Shaping a nanobody against a VapC family toxin

A phenylalanine on one of the target's helices meets three residues of the starting nanobody, one from a binding loop and two from the framework. The target is a VapC family toxin from a type II toxin-antitoxin system of Moraxella. Every structure and effect on binding described here is a prediction model's guess, presumably reasonable but never measured.

Target sequence: MTKLLIDTDVMIKLTRGNNQAIQLLNTYQKQHQLCVSSINRYELLIGSRNKSELKDLLELLTFFNTLSLNNEIAQMAEKLIIDYNLSHNLQLADALIASTALVNDVGLLSRNKKDFQYTDKINLISYPNS

Starting nanobody: QVQLVETGGGSVQAGDSLTLSCAASERLFLLKAIGWYRQVPGKEREPVAALRFFGGRTNYADSVEGRFTISRDNAKNTMYLRMSSLKPEDTAVYYCAAELPGEDGGITRYWGQGTQVTVSS

Predicted starting complex, target first:
Amino acid sequence: MTKLLIDTDVMIKLTRGNNQAIQLLNTYQKQHQLCVSSINRYELLIGSRNKSELKDLLELLTFFNTLSLNNEIAQMAEKLIIDYNLSHNLQLADALIASTALVNDVGLLSRNKKDFQYTDKINLISYPNS
Amino acid sequence: QVQLVETGGGSVQAGDSLTLSCAASERLFLLKAIGWYRQVPGKEREPVAALRFFGGRTNYADSVEGRFTISRDNAKNTMYLRMSSLKPEDTAVYYCAAELPGEDGGITRYWGQGTQVTVSS
Repeated sequence: MTKLLIDTDVMIKLTRGNNQAIQLLNTYQKQHQLCVSSINRYELLIGSRNKSELKDLLELLTFFNTLSLNNEIAQMAEKLIIDYNLSHNLQLADALIASTALVNDVGLLSRNKKDFQYTDKINLISYPNS
Repeated sequence: QVQLVETGGGSVQAGDSLTLSCAASERLFLLKAIGWYRQVPGKEREPVAALRFFGGRTNYADSVEGRFTISRDNAKNTMYLRMSSLKPEDTAVYYCAAELPGEDGGITRYWGQGTQVTVSS
């Protein structure tokens, strides 16, 4: 089963119980192992406003495989920042998320393709626009 | 389609405990809620317990609060209803349910076949 990396913006919709996000990810989980990067986890965890939200988030994250940050990903992220920060304002978190997708050779599902589409060789999977 | 199978029903005495299980044919991934309902012959199904995935709330019918506990085990793809301090009025067919988003913004609910619980005085 191929892996699919889920970006933070999709996960936020999911944490809010968004019907489209739930339906889409339930469809994808039939053919993919759903993953998040360490960076996606950190962004979601930092966004929790109270203990109740944190508890719910931690439970939700048990459904996802974590593609952990490692030395190869960190080195790739530096290369992406050198290549794309000045030209496209590539931010640190996006560089690390994109690098996680590239190093693991997995697709990235994101609502904001424009944040990643200039990144060489990344396999972007569009969140349905409706 | 999600298929749900209840097990663990049976006959017990008042005051006993019993745990019902509900196994899903597919992973119980990203549901809106899971729940237990019960039905006495000649009456409509009534909600017993529900566990919402988003918002982290459990809800119990007043008649079972403090005695029944709903839970899930994602690794086993199974939902549970632990029933303690059982009373004869808890006698019913118990159904598990899984709730997913519907196309119209509502809820699509899938049901199990039911399991009989009988509590004798």

Numbering is sequential along each chain and follows no antibody scheme. That phenylalanine is the target's F63, and its nanobody partners are F29, R72 and N74. Nearby, the binder's L30, K32 and F54 cover a patch that includes the target's L14, G17, I22 and L25. This design is the current lead as the steps begin.

What happens when CDR3 takes the swap P to L at position 101? It is predicted to be harmful. Proline rests against the target's N19, I22 and Q23, with a backbone hydrogen bond to Q23. The leucine variant cannot be placed reliably, so its contacts are unknown.

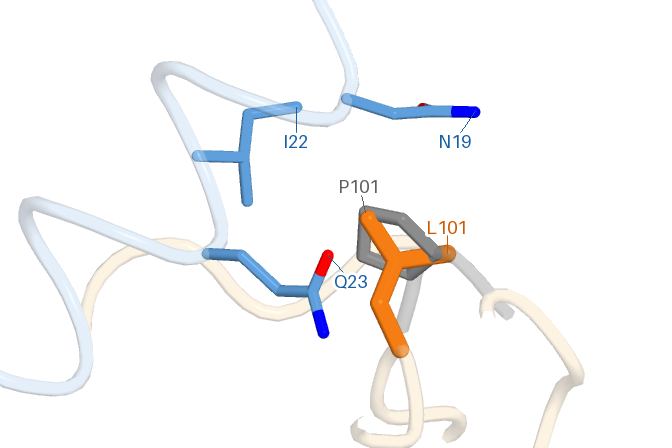
P to L at position 101, with the old side chain gray, the new one orange and the target's N19, I22 and Q23 blue. Dashes in these pictures mark polar contacts in a single prediction; the description keeps to bonds found in a majority of the models.

How does a polar choice fare, P to Q at position 101? The modelled interaction gets much weaker, and no dependable pose emerges. Glutamine is long and flexible, and its amide may be a poor replacement for a compact hydrocarbon ring beside the target's I22.

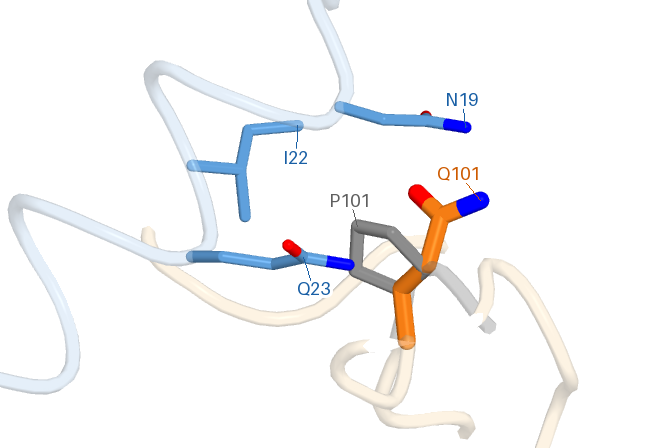
P to Q at position 101, beside the target's N19, I22 and Q23.

What about F to W at position 53, in CDR2? The modelled interface deteriorates. Phenylalanine only grazes the target's F63, and with the larger tryptophan the binder's placement is uncertain, so the contacts do not explain the loss.

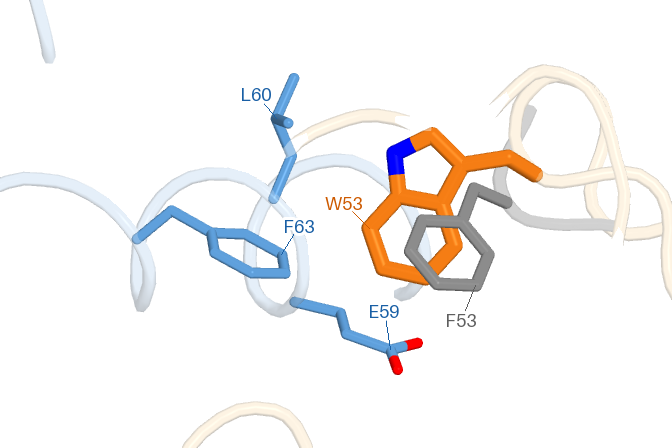
F to W at position 53, near the target's E59, L60 and F63.

What does P to V at position 101 do? It is predicted to stabilize the complex, and the variant becomes the current lead. Valine still lies against the target's N19, I22 and Q23, though the backbone hydrogen bond goes. Elsewhere, the binder's F29 gains contact with the target's L25 and N26, while the binder's R72 loses a salt bridge to the target's E59. A small branched side chain may let the loops settle well enough to outweigh those polar losses.

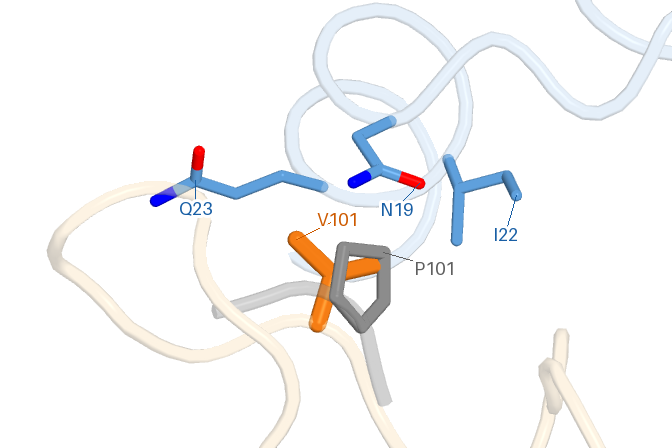
P to V at position 101, with the target's N19, I22 and Q23.

How does the same spot respond to a ring, V to F at position 101? The swap is predicted to be very harmful. Valine's contacts with the target's N19, I22 and Q23 give way to an unresolved pose, suggesting that there is too little room for an aromatic group.

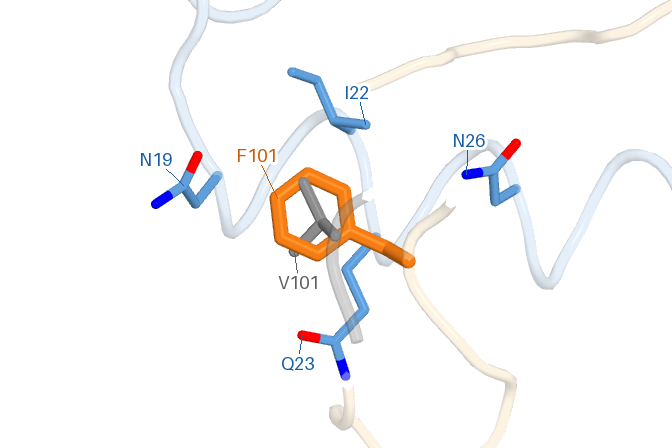
V to F at position 101, with the target's N19, I22, Q23 and N26.

What follows from two CDR1 swaps, F to Y at position 29 and L to N at position 30? The modelled interface deteriorates sharply, leaving no trustworthy pose. Between them, the original residues cover the target's hydrophobic L14, I22, L25, L34 and F63. Burying a hydroxyl or an amide there probably costs favorable bonds to water, although this step cannot separate the two effects.

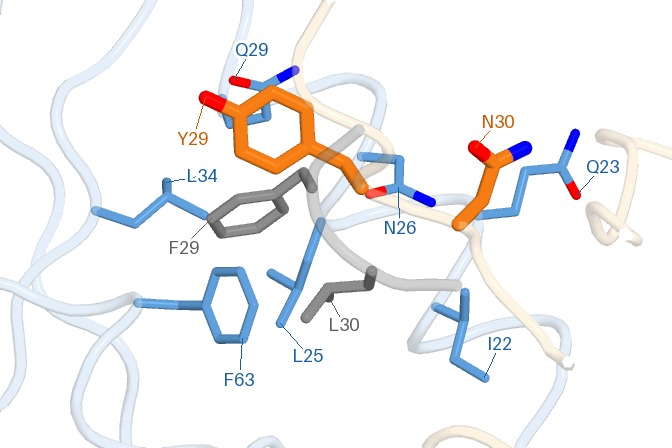
F to Y at position 29 and L to N at position 30, laid onto the earlier design's pose, with target residues including L25, N26, L34 and F63.

And F to L at position 54 together with G to D at position 105? The pair is predicted to destabilize the complex. In the current lead, the binder's F54 touches the target's L14, G17 and I22, and the glycine backbone hydrogen bonds to the target's N19. The variant has no reliable placement, and either the lost ring or the added charge could be responsible.

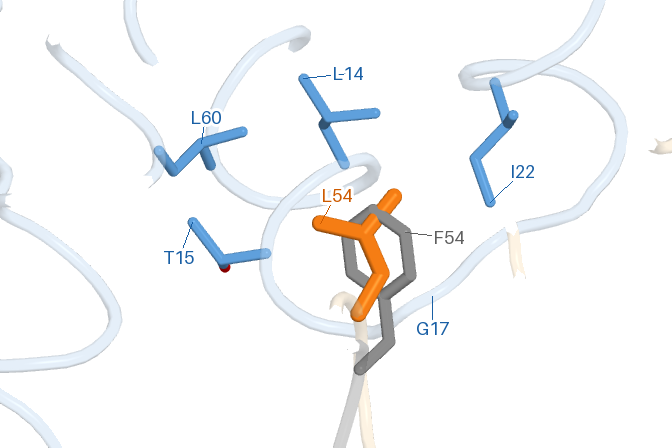
F to L at position 54, with the target's L14, T15, G17, I22 and L60.

What is the effect of R to S at position 27, in CDR1? The modelled interaction gets weaker. Arginine hydrogen bonds to the target's Q29, whereas serine hardly reaches it. Serine can form such bonds too, so length is probably what it lacks.

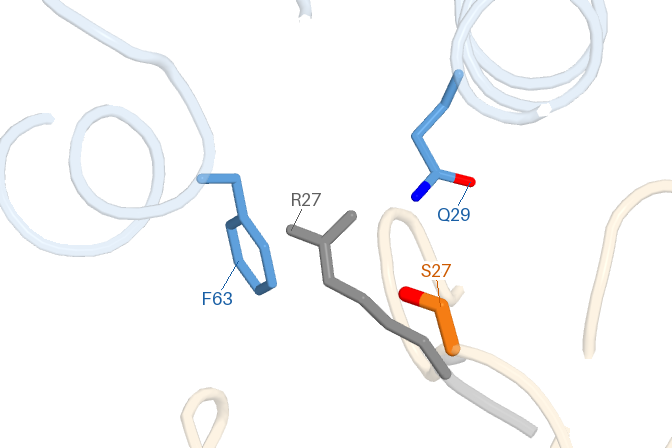
R to S at position 27, with the target's Q29 and F63.

Where does G to L at position 105 take the design? The modelled interface improves, and the swap joins V101 in the current lead. The backbone hydrogen bond to the target's N19 survives, and leucine adds contact with the target's Q20 and Q23. Glutamine has a hydrocarbon stem beneath its polar tip, which may explain why a nonpolar side chain suits these neighbors.

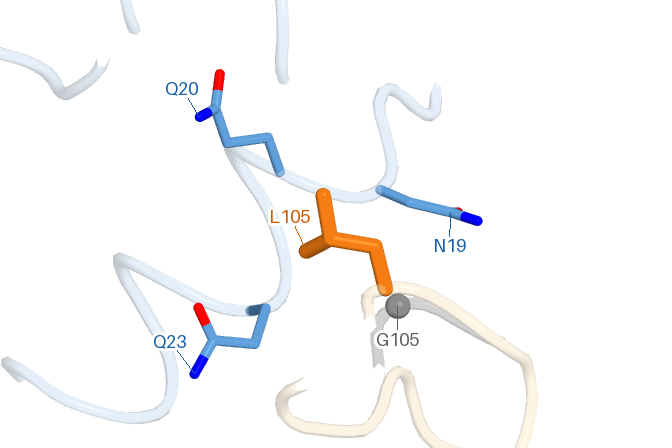
G to L at position 105, with the target's N19, Q20 and Q23.

What difference does one more carbon make, V to I at position 101? It is predicted to be harmful. Isoleucine touches the same target residues as valine, but the binder's K32 loses contact with the target's I22 while the binder's F53 gains the target's F63. The extra bulk may shift the binder, consistent with the other large residues tried here.

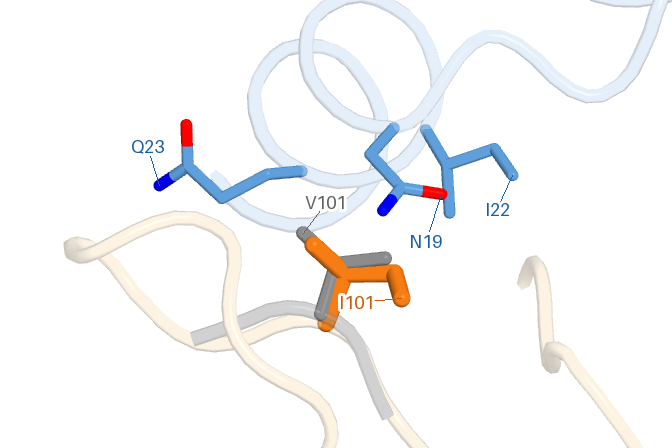
V to I at position 101, with the target's N19, I22 and Q23.

How do G to T at position 106 and I to T at position 107 fare together? They are predicted to be helpful, and both enter the current lead. Position 106 goes from no stable contact to brushing the target's N19, which position 107 brushes before and after. Such faint contacts do not explain the gain, and neither swap can take the credit alone.

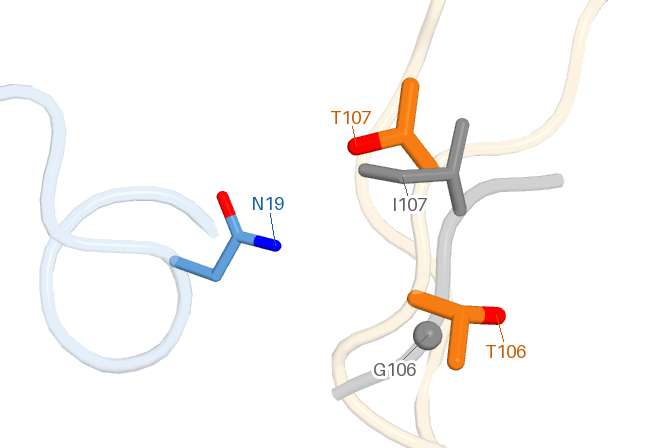
G to T at position 106 and I to T at position 107, near the target's N19.

What if CDR2 takes F to L at position 53 and F to L at position 54? The modelled interaction gets far weaker. The binder's L53 picks up contact with the target's F63, while its L54 keeps the target's L14, I22 and L60 but loses G17. This step alone cannot divide the cost between them.

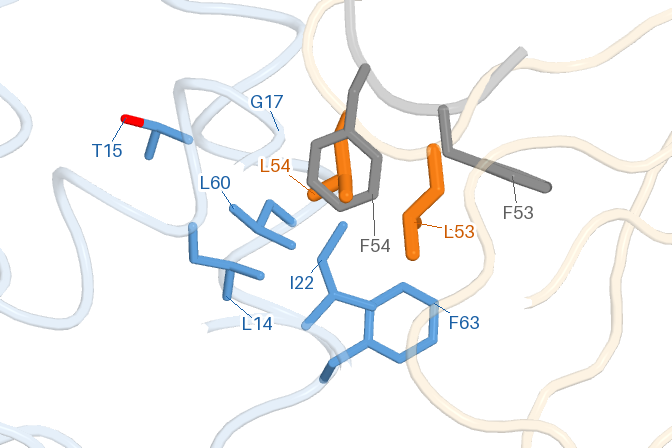
F to L at positions 53 and 54, with target residues including L14, G17, I22, L60 and F63.

How about L to F at position 28? This is predicted to destabilize the complex. Leucine skims the target's N26, and phenylalanine finds no lasting partner. The binder's K32 also loses its hydrogen bond to the backbone of the target's G17, so the ring may act indirectly by disturbing CDR1.

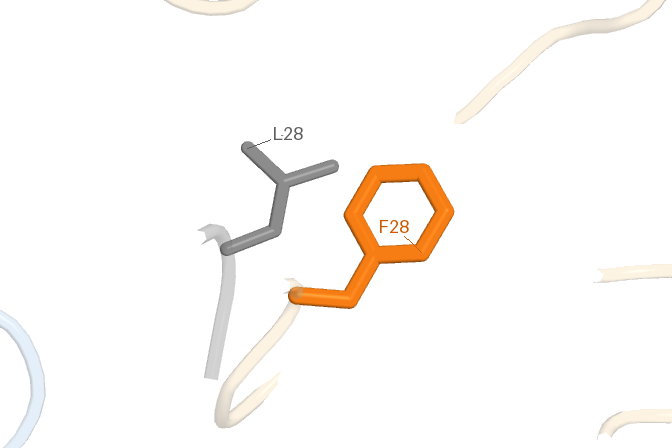
L to F at position 28, with no target residue close enough to draw.

What does F to L at position 54 do by itself? The modelled interface deteriorates. Contacts with the target's L14, I22 and L60 remain, but the one with G17 disappears. Glycine leaves its backbone open to a flat ring, and the shorter leucine probably cannot cover as much of this surface.

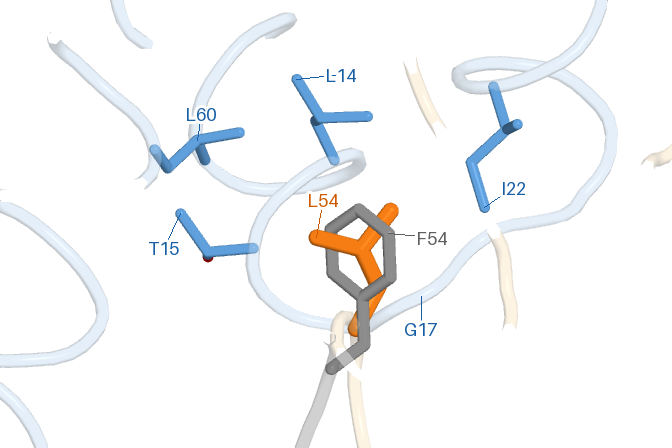
F to L at position 54, among the target's L14, T15, G17, I22 and L60.

What changes when F to L at position 54 comes with G to S at position 56? The combination is predicted to be strongly harmful. Serine hydrogen bonds to the target's D56 and E59, but leucine retains only the target's L60, and the binder's K32 leaves the target's I22. The new bonds may draw CDR2 away from the hydrophobic patch.

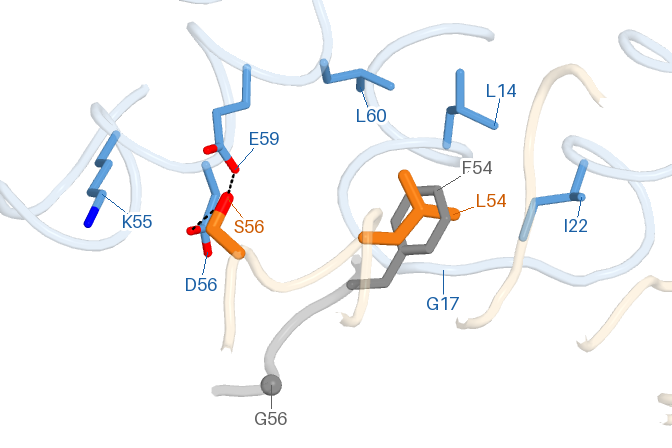
F to L at position 54 and G to S at position 56, with target residues including I22, D56, E59 and L60.

And when F to L at position 54 is paired with G to T at position 102? The modelled interaction weakens. Leucine again holds only the target's L60, and threonine, like glycine, just grazes the target's Q23. The binder's T107 gains a hydrogen bond to the target's N19, apparently too little to offset the missing ring.

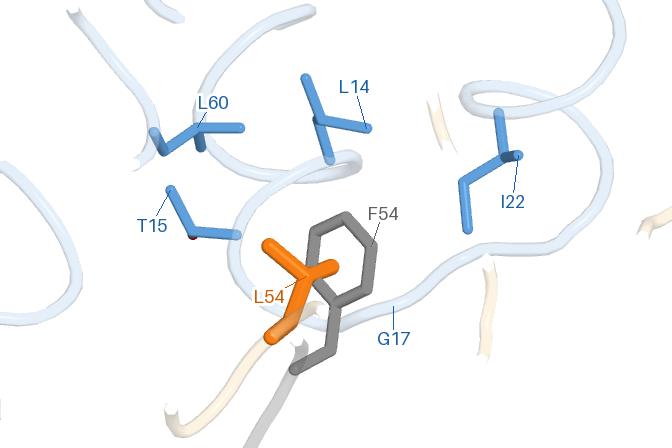
F to L at position 54, near the target's L14, T15, G17, I22 and L60.

How does F to L at position 53 fare alone? It is predicted to be harmful. Leucine settles against the target's F63, where phenylalanine has no consistent contact, but the binder's K32 loses its bond to the backbone of the target's G17. A local gain may thus cost a more useful contact elsewhere.

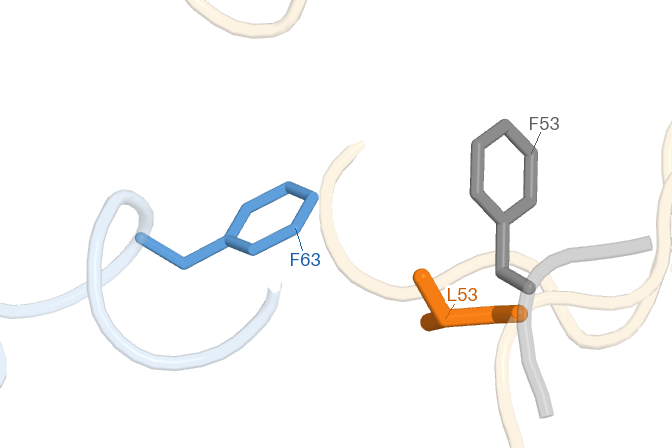
F to L at position 53, beside the target's F63.

What about G to T at position 102 on its own? It is predicted to be harmless but brings no clear gain, so the current lead keeps glycine. Either residue only skims the target's Q23. This points to the leucine at position 54 as the cause of the loss when the two swaps are paired.

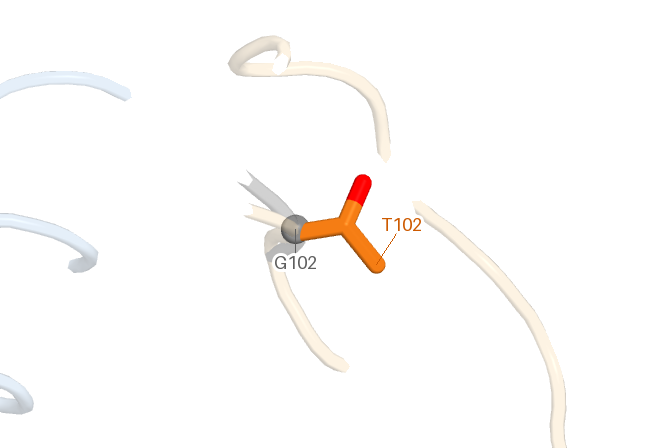
G to T at position 102, with no target residue near enough to show.

The best design overall carries V101, L105, T106 and T107, all in CDR3. Its interface is modelled with confidence, and its predicted interaction is far stronger than the starting nanobody's.

Final nanobody: QVQLVETGGGSVQAGDSLTLSCAASERLFLLKAIGWYRQVPGKEREPVAALRFFGGRTNYADSVEGRFTISRDNAKNTMYLRMSSLKPEDTAVYYCAAELVGEDLTTTRYWGQGTQVTVSS

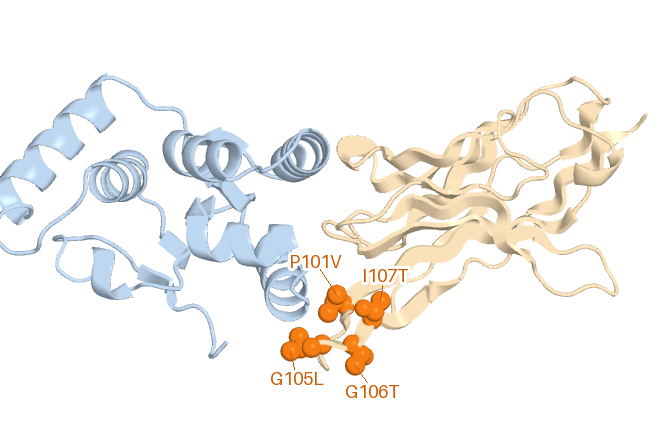
The whole final complex, with the target pale blue, the binder pale orange and the side chains that differ from the start as orange spheres.

The predictions favor a hydrophobic core of binder residues F29, L30 and an aromatic F54, spread over the target's L14, I22, L25, L34, L60 and F63, with the framework's R72 and N74 also against F63. Around that core they favor long polar side chains: the binder's K32 reaching the target's G17 and N19, and arginine over serine at position 27. In CDR3 they prefer a compact valine at 101, a leucine at 105 against the target's Q20 and Q23, and the threonine pair at 106 and 107. They argue against side chains larger than valine at 101, polar replacements at 29 and 30 together, leucine at 54, phenylalanine at 28, and trading the binder's F53 for leucine or tryptophan.